# Editing a nanobody against a STAS/SEC14 domain

A histidine, whose ring can both hydrogen-bond and nestle against other side chains, sits on a helix of the target, a STAS/SEC14 domain-containing protein from Parvularculaceae. The binder is a nanobody. All structures and binding changes here are computed, not measured.

Target sequence: MAEAAQLQIQDDIARAFSVKAQRTFYRENNQVYAIVGANPELKVVSDVWFDRFDTQQEFQDVLKYILSLFHTGRYRYWLADLRFLKSEFGDSEHWLVNTLVPAIVGAGLQREAVVLPDTSSCDDVKKMYSTATHALEVLADEKIRGFHDIALARRWLLEGETP

Starting nanobody: EVQLQASGGGLVQAGGSLRLSCAASRSISSSKQNGWYRQAPGKQRELVASILYNGRTIYPDSVKGRFAISRDNAENTVYLQMNSLKPEDTAVYYCNTYGPNFEEFWGQGTQVTVSS

Numbering is sequential along each chain, with no antibody scheme. Residues belong to the binder unless marked as the target's. The histidine is target H71, and the starting design is the first running best.

## Step 1: Y53S and Y98S

Do Y53S in CDR2 and Y98S in CDR3 improve recognition of the target?

Prediction: No, recognition worsens greatly. Y53 rests against target H71, while Y98 touches target A103 and hydrogen-bonds to the backbone of target T99. The variant has no reliable pose, perhaps because serines leave too much space unfilled.

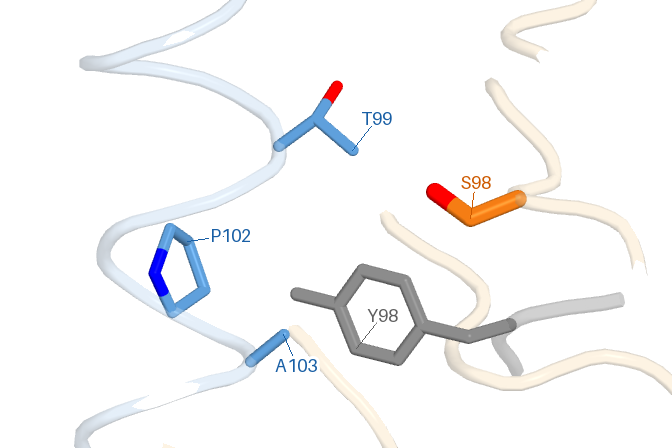
Y98S near target T99, P102 and A103, with the old side chain gray, the new one orange and target residues blue. Each close-up shows one of several predicted models, with close polar atoms joined by dashes; the text follows the consensus of the predictions, so the two can differ.

## Step 2: Q33N, F102V and E104K

Would you expect Q33N in CDR1, with F102V and E104K in CDR3, to loosen the binder's hold?

Prediction: Yes, it loosens sharply. Q33 hydrogen-bonds to target H71 and the A103 backbone, F102 covers target K64, L67 and H71, and E104 hydrogen-bonds to target T99. The variant cannot be placed confidently, and either shortened side chain or the reversed charge could be responsible.

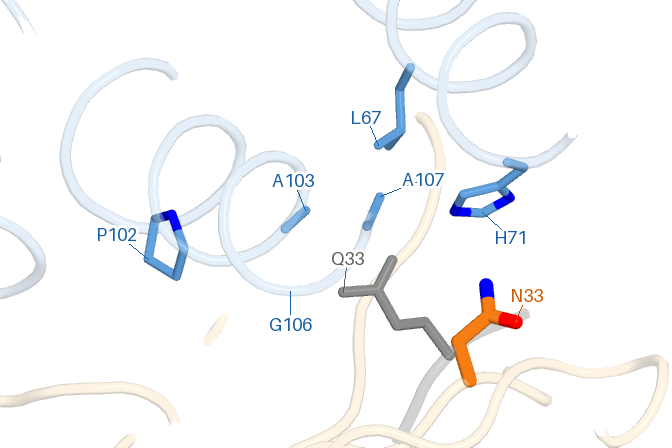
Q33N overlaid on the earlier pose, near target H71 and A103.

## Step 3: L52F, Y53T and N101K

Do L52F and Y53T in CDR2, with N101K in CDR3, leave binding unchanged?

Prediction: No, binding goes far down. L52 and Y53 both lean on target H71, and the N101 backbone hydrogen-bonds to target K64. No trustworthy pose emerges. Phenylalanine might crowd the histidine, and the added lysine might repel target K64.

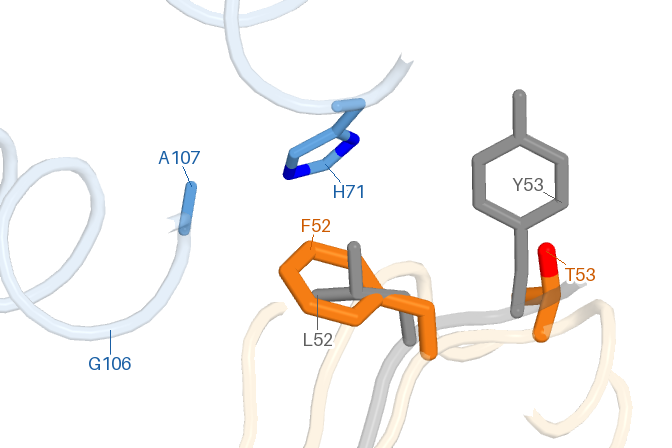
L52F and Y53T overlaid on the earlier pose, near target H71, G106 and A107.

## Step 4: R56K and N101L

Do R56K in CDR2 and N101L in CDR3 compromise binding?

Prediction: Yes, severely. R56 lies near the like-charged target R76, and lysine keeps that charge. N101 bonds through its backbone, which leucine could also do. The variant's placement is uncertain, and these contacts do not explain why.

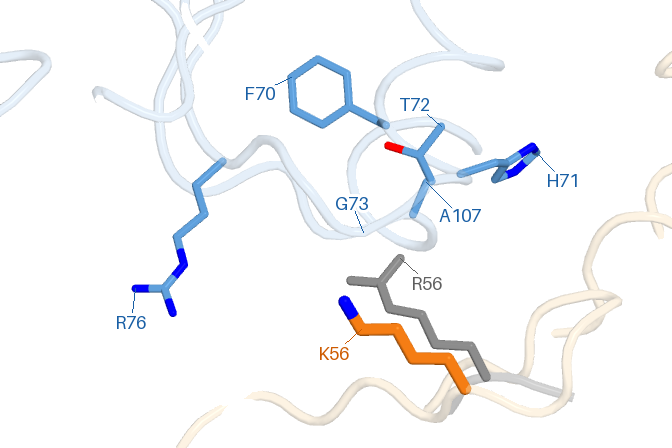
R56K near target H71, G73 and R76.

## Step 5: I58V and N101L

With I58V in CDR2 and N101L in CDR3, does the variant bind more tightly than the running best?

Prediction: No, much less tightly. I58 lies against target A107 and G108, which the shorter valine may reach poorly, though there is no dependable pose to check. N101L recurs from step 4, making it a suspect, but it is never tested alone.

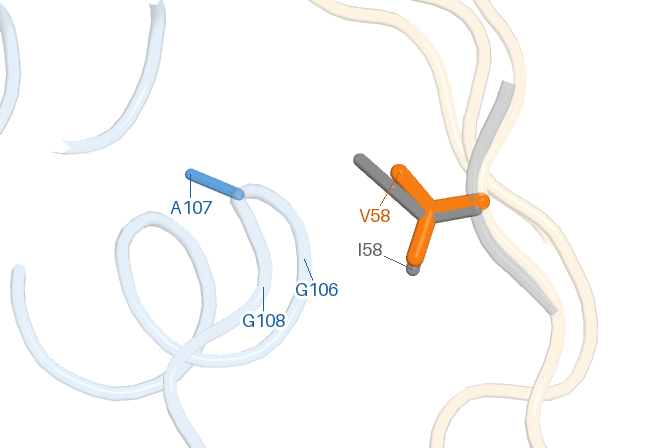
I58V overlaid on the earlier pose, near target G106, A107 and G108.

## Step 6: S30D, Y98F and E104L

Do S30D in CDR1, with Y98F and E104L in CDR3, confer better recognition?

Prediction: Yes, recognition improves greatly. F98 gives up tyrosine's hydrogen bond to the target T99 backbone, keeps target A103 and adds target L67 and H71. L104 loses glutamate's hydrogen bond to target T99 but still touches it and also reaches target P102. Position 30 has no steady contact before or after, and K32 now meets target H71 as F102 leaves it.

This patch seems to suit nonpolar side chains, which are easier to take out of water than polar ones, though no single edit can claim the gain. All three carry forward in the new running best.

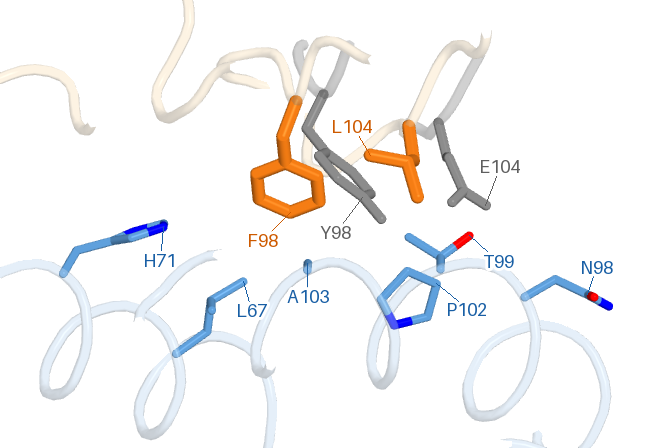
Y98F and E104L near target L67, H71, T99, P102 and A103.

## Step 7: K32F, I58S and F102E

Would you expect K32F in CDR1, I58S in CDR2 and F102E in CDR3 to loosen the hold?

Prediction: Yes, considerably. K32 touches target H71, I58 covers target A107 and G108, and F102 spans target K64 and L67. The variant finds no convincing pose. Glutamate could pair with the target's lysine, but it and serine probably replace nonpolar contact poorly.

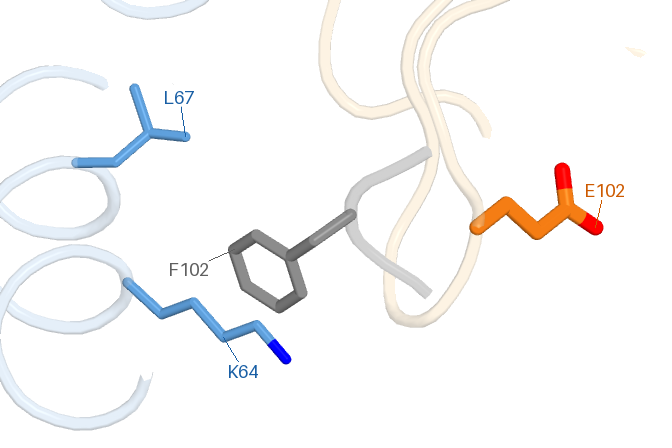
F102E overlaid on the earlier pose, near target K64 and L67.

## Step 8: S50T and F102N

Is binding unchanged by S50T in CDR2 and F102N in CDR3?

Prediction: No, it drops steeply. T50 preserves serine's contact and backbone hydrogen bond with target G106. N102 keeps target K64 but loses target L67. Elsewhere, L47 leaves target V105 and R56 gains a bond to the target G73 backbone. The lost nonpolar contacts are a plausible cause.

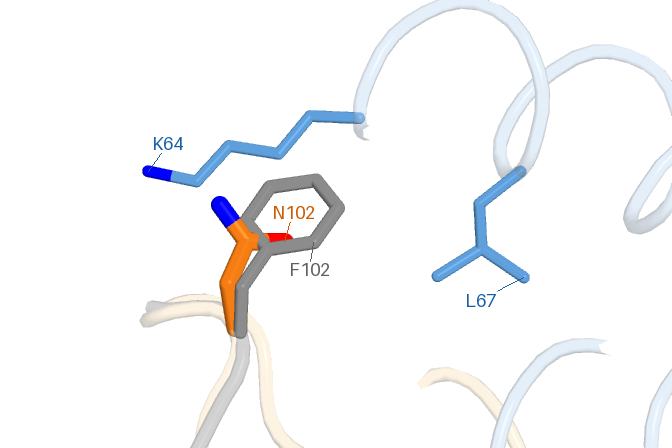
F102N near target K64 and L67.

## Step 9: Y53R and G99T

Do Y53R in CDR2 and G99T in CDR3 compromise binding?

Prediction: They don't; they strengthen it. R53 gives up tyrosine's contact with target H71, and neither it nor binder position 99 touches the target steadily. Contacts do not explain the gain, though threonine might stiffen the loop. Both edits join the running best, so a ring at 53 appears dispensable.

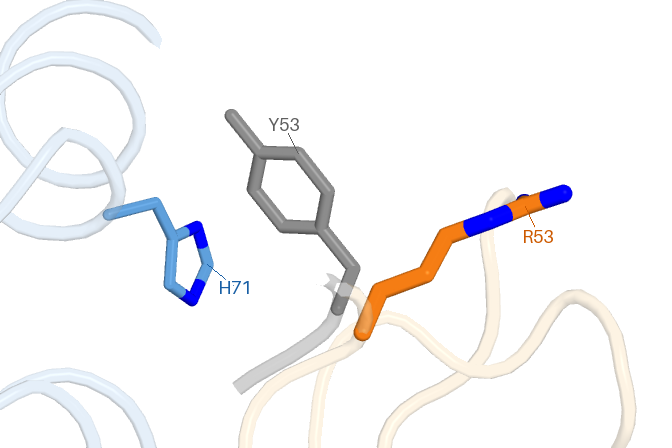
Y53R near target H71.

## Step 10: Q33N and F102D

Does the variant with Q33N in CDR1 and F102D in CDR3 bind more tightly than the running best?

Prediction: No, far less tightly. Q33 bonds to target H71 and A103 and touches target G106, while F102 covers target K64 and L67. The new pose is unreliable. Aspartate probably suits the target's leucine poorly, but Q33N may also contribute.

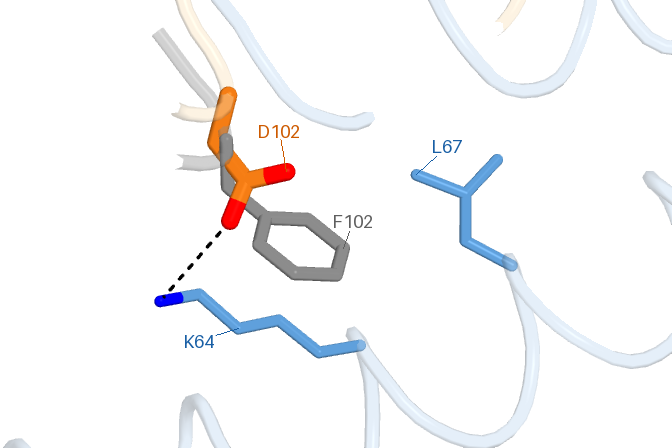
F102D near target K64 and L67.

## Step 11: S50V and I58L

Do S50V and I58L, both in CDR2, improve recognition?

Prediction: No, it becomes much worse. V50 still touches target G106 but has no hydroxyl to bond with its backbone. L58 keeps target A107 and loses target G108. Framework Q44 and L47 slip off target V138 and G106, respectively. Separating E46 from the like-charged target D141 apparently cannot compensate.

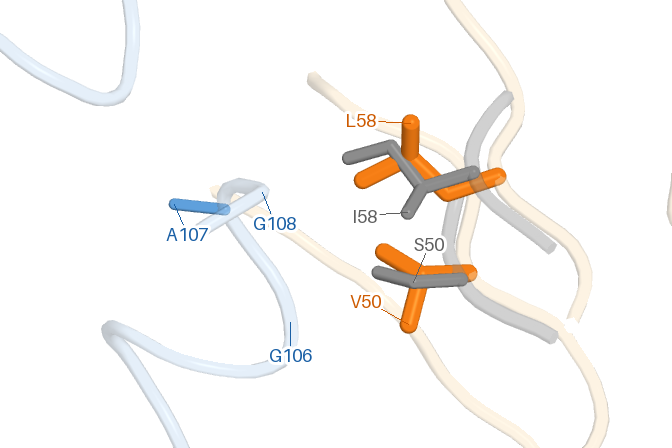
S50V and I58L near target G106, A107 and G108.

## Step 12: L52T and L104Y

Would you expect L52T in CDR2 and L104Y in CDR3 to weaken the hold?

Prediction: Yes, it weakens. Where L52 rests on target H71, T52 only grazes target H71 and G106. Y104 keeps target T99 and P102 and adds target A103, including a backbone hydrogen bond. Q33 and F98 gain contact, but Q44 and L47 slip as in step 11. The losses seem to outweigh the additions.

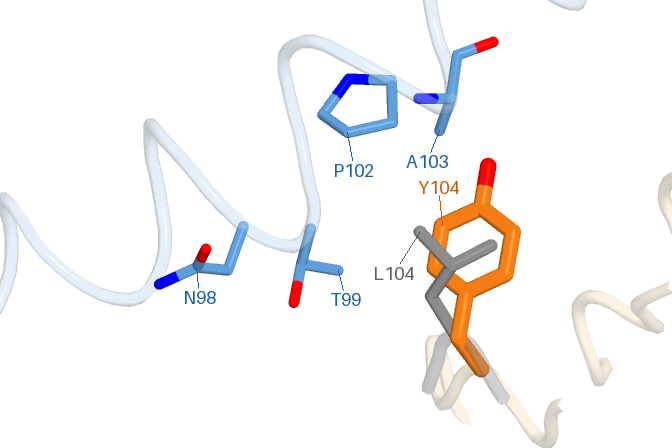
L104Y near target T99, P102 and A103.

## Step 13: S50L and I58L

Do the CDR2 edits S50L and I58L leave binding unchanged?

Prediction: No, it falls a long way. The variant lacks a credible pose. Leucine cannot supply the S50 side-chain bond to target G106 and may crowd it. I58L, beside target A107 and G108, is shared with step 11 and could equally be responsible.

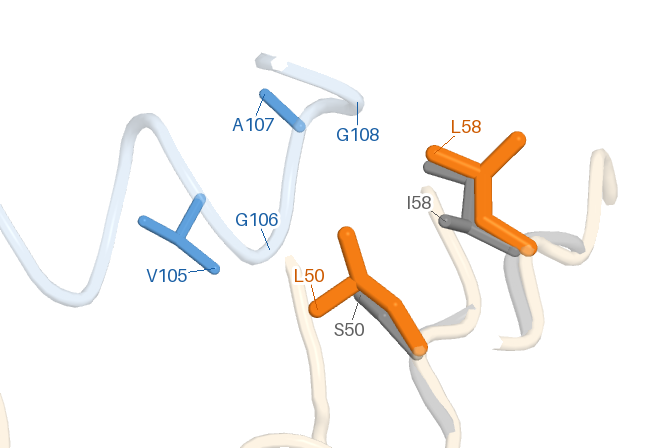
S50L and I58L overlaid on the earlier pose, near target G106, A107 and G108.

## Step 14: K32L and Q33S

Is binding compromised by K32L and Q33S in CDR1?

Prediction: No, it is strengthened. L32 keeps lysine's contact with target H71 without the charge. S33 retains the hydrogen bond to that histidine while giving up target A103 and G106. N54 gains a bond to the target T72 backbone, and E46 moves away from target D141. The pair may let the loops settle better around the histidine, and both edits enter the running best.

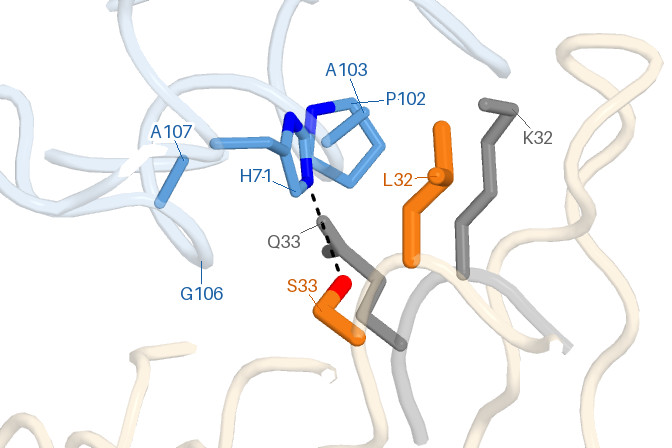
K32L and Q33S near target H71, A103 and G106.

## Step 15: L52Y and F98V

Do L52Y in CDR2 and F98V in CDR3 give tighter binding than the running best?

Prediction: No, much looser binding. L52 and F98 both meet target H71, and F98 also reaches target L67 and A103. No pose can be trusted for the variant. Tyrosine may be too bulky at 52, or valine too small at 98.

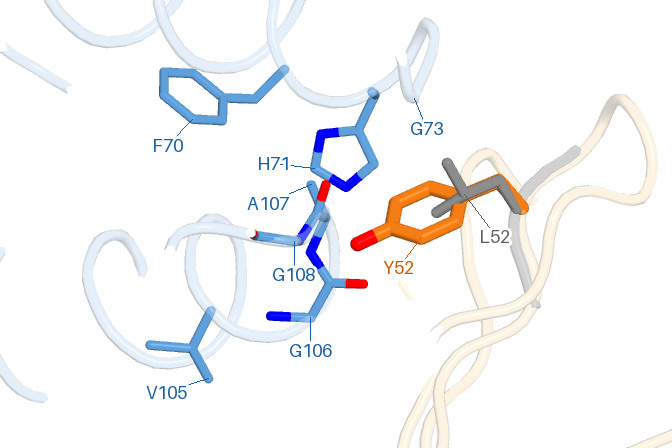
L52Y overlaid on the earlier pose, near target H71, G106 and A107.

## Step 16: R56Q and F102W

Do R56Q in CDR2 and F102W in CDR3 improve recognition?

Prediction: No, it is about the same. Q56 preserves the contact and backbone hydrogen bond that R56 now makes with target G73. W102 keeps target K64 and L67 and adds target S68. Similar contacts probably explain the similar result, and neither edit is carried forward.

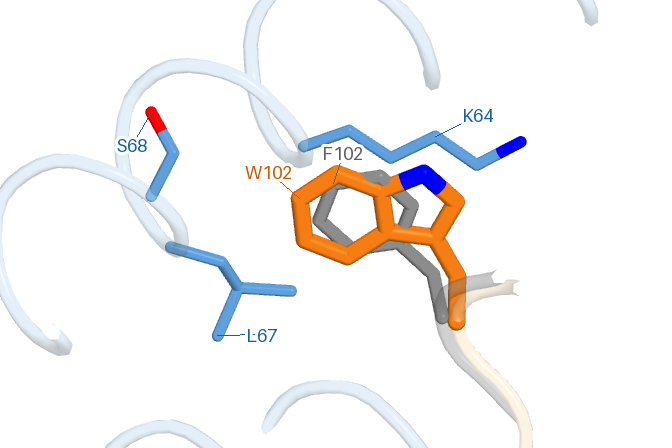
F102W near target K64, L67 and S68.

## The overall best design

The step 14 design carries S30D, K32L, Q33S, Y53R, Y98F, G99T and E104L. It has a confidently modelled interface and is predicted to bind far better than the start.

Final sequence: EVQLQASGGGLVQAGGSLRLSCAASRSISDSLSNGWYRQAPGKQRELVASILRNGRTIYPDSVKGRFAISRDNAENTVYLQMNSLKPEDTAVYYCNTFTPNFELFWGQGTQVTVSS

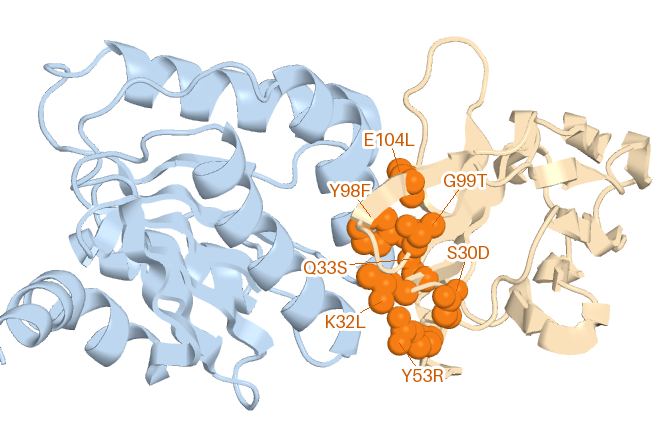
The final complex, with the target pale blue, the binder pale orange and side chains that differ from the start as orange spheres.

## What this target wants

Because edits always come in groups, each preference is an inference. The predictions favor surrounding target H71 with leucines at 32 and 52, a serine hydrogen bond from 33 and phenylalanine at 98. They also favor a large aromatic at 102, over target K64 and L67, and leucine at 104, against target T99 and P102.

Along target G106 to G108, they favor keeping the small hydroxyl-bearing S50 and the branched I58. Framework Y37, Q44, L47 and W106 extend the interface, while N54 and arginine or glutamine at 56 bond to the target's backbone.

The predictions argue against small side chains at 98, small or acidic ones at 102, rings or threonine at 52, larger residues at 50, and replacing I58 or N101.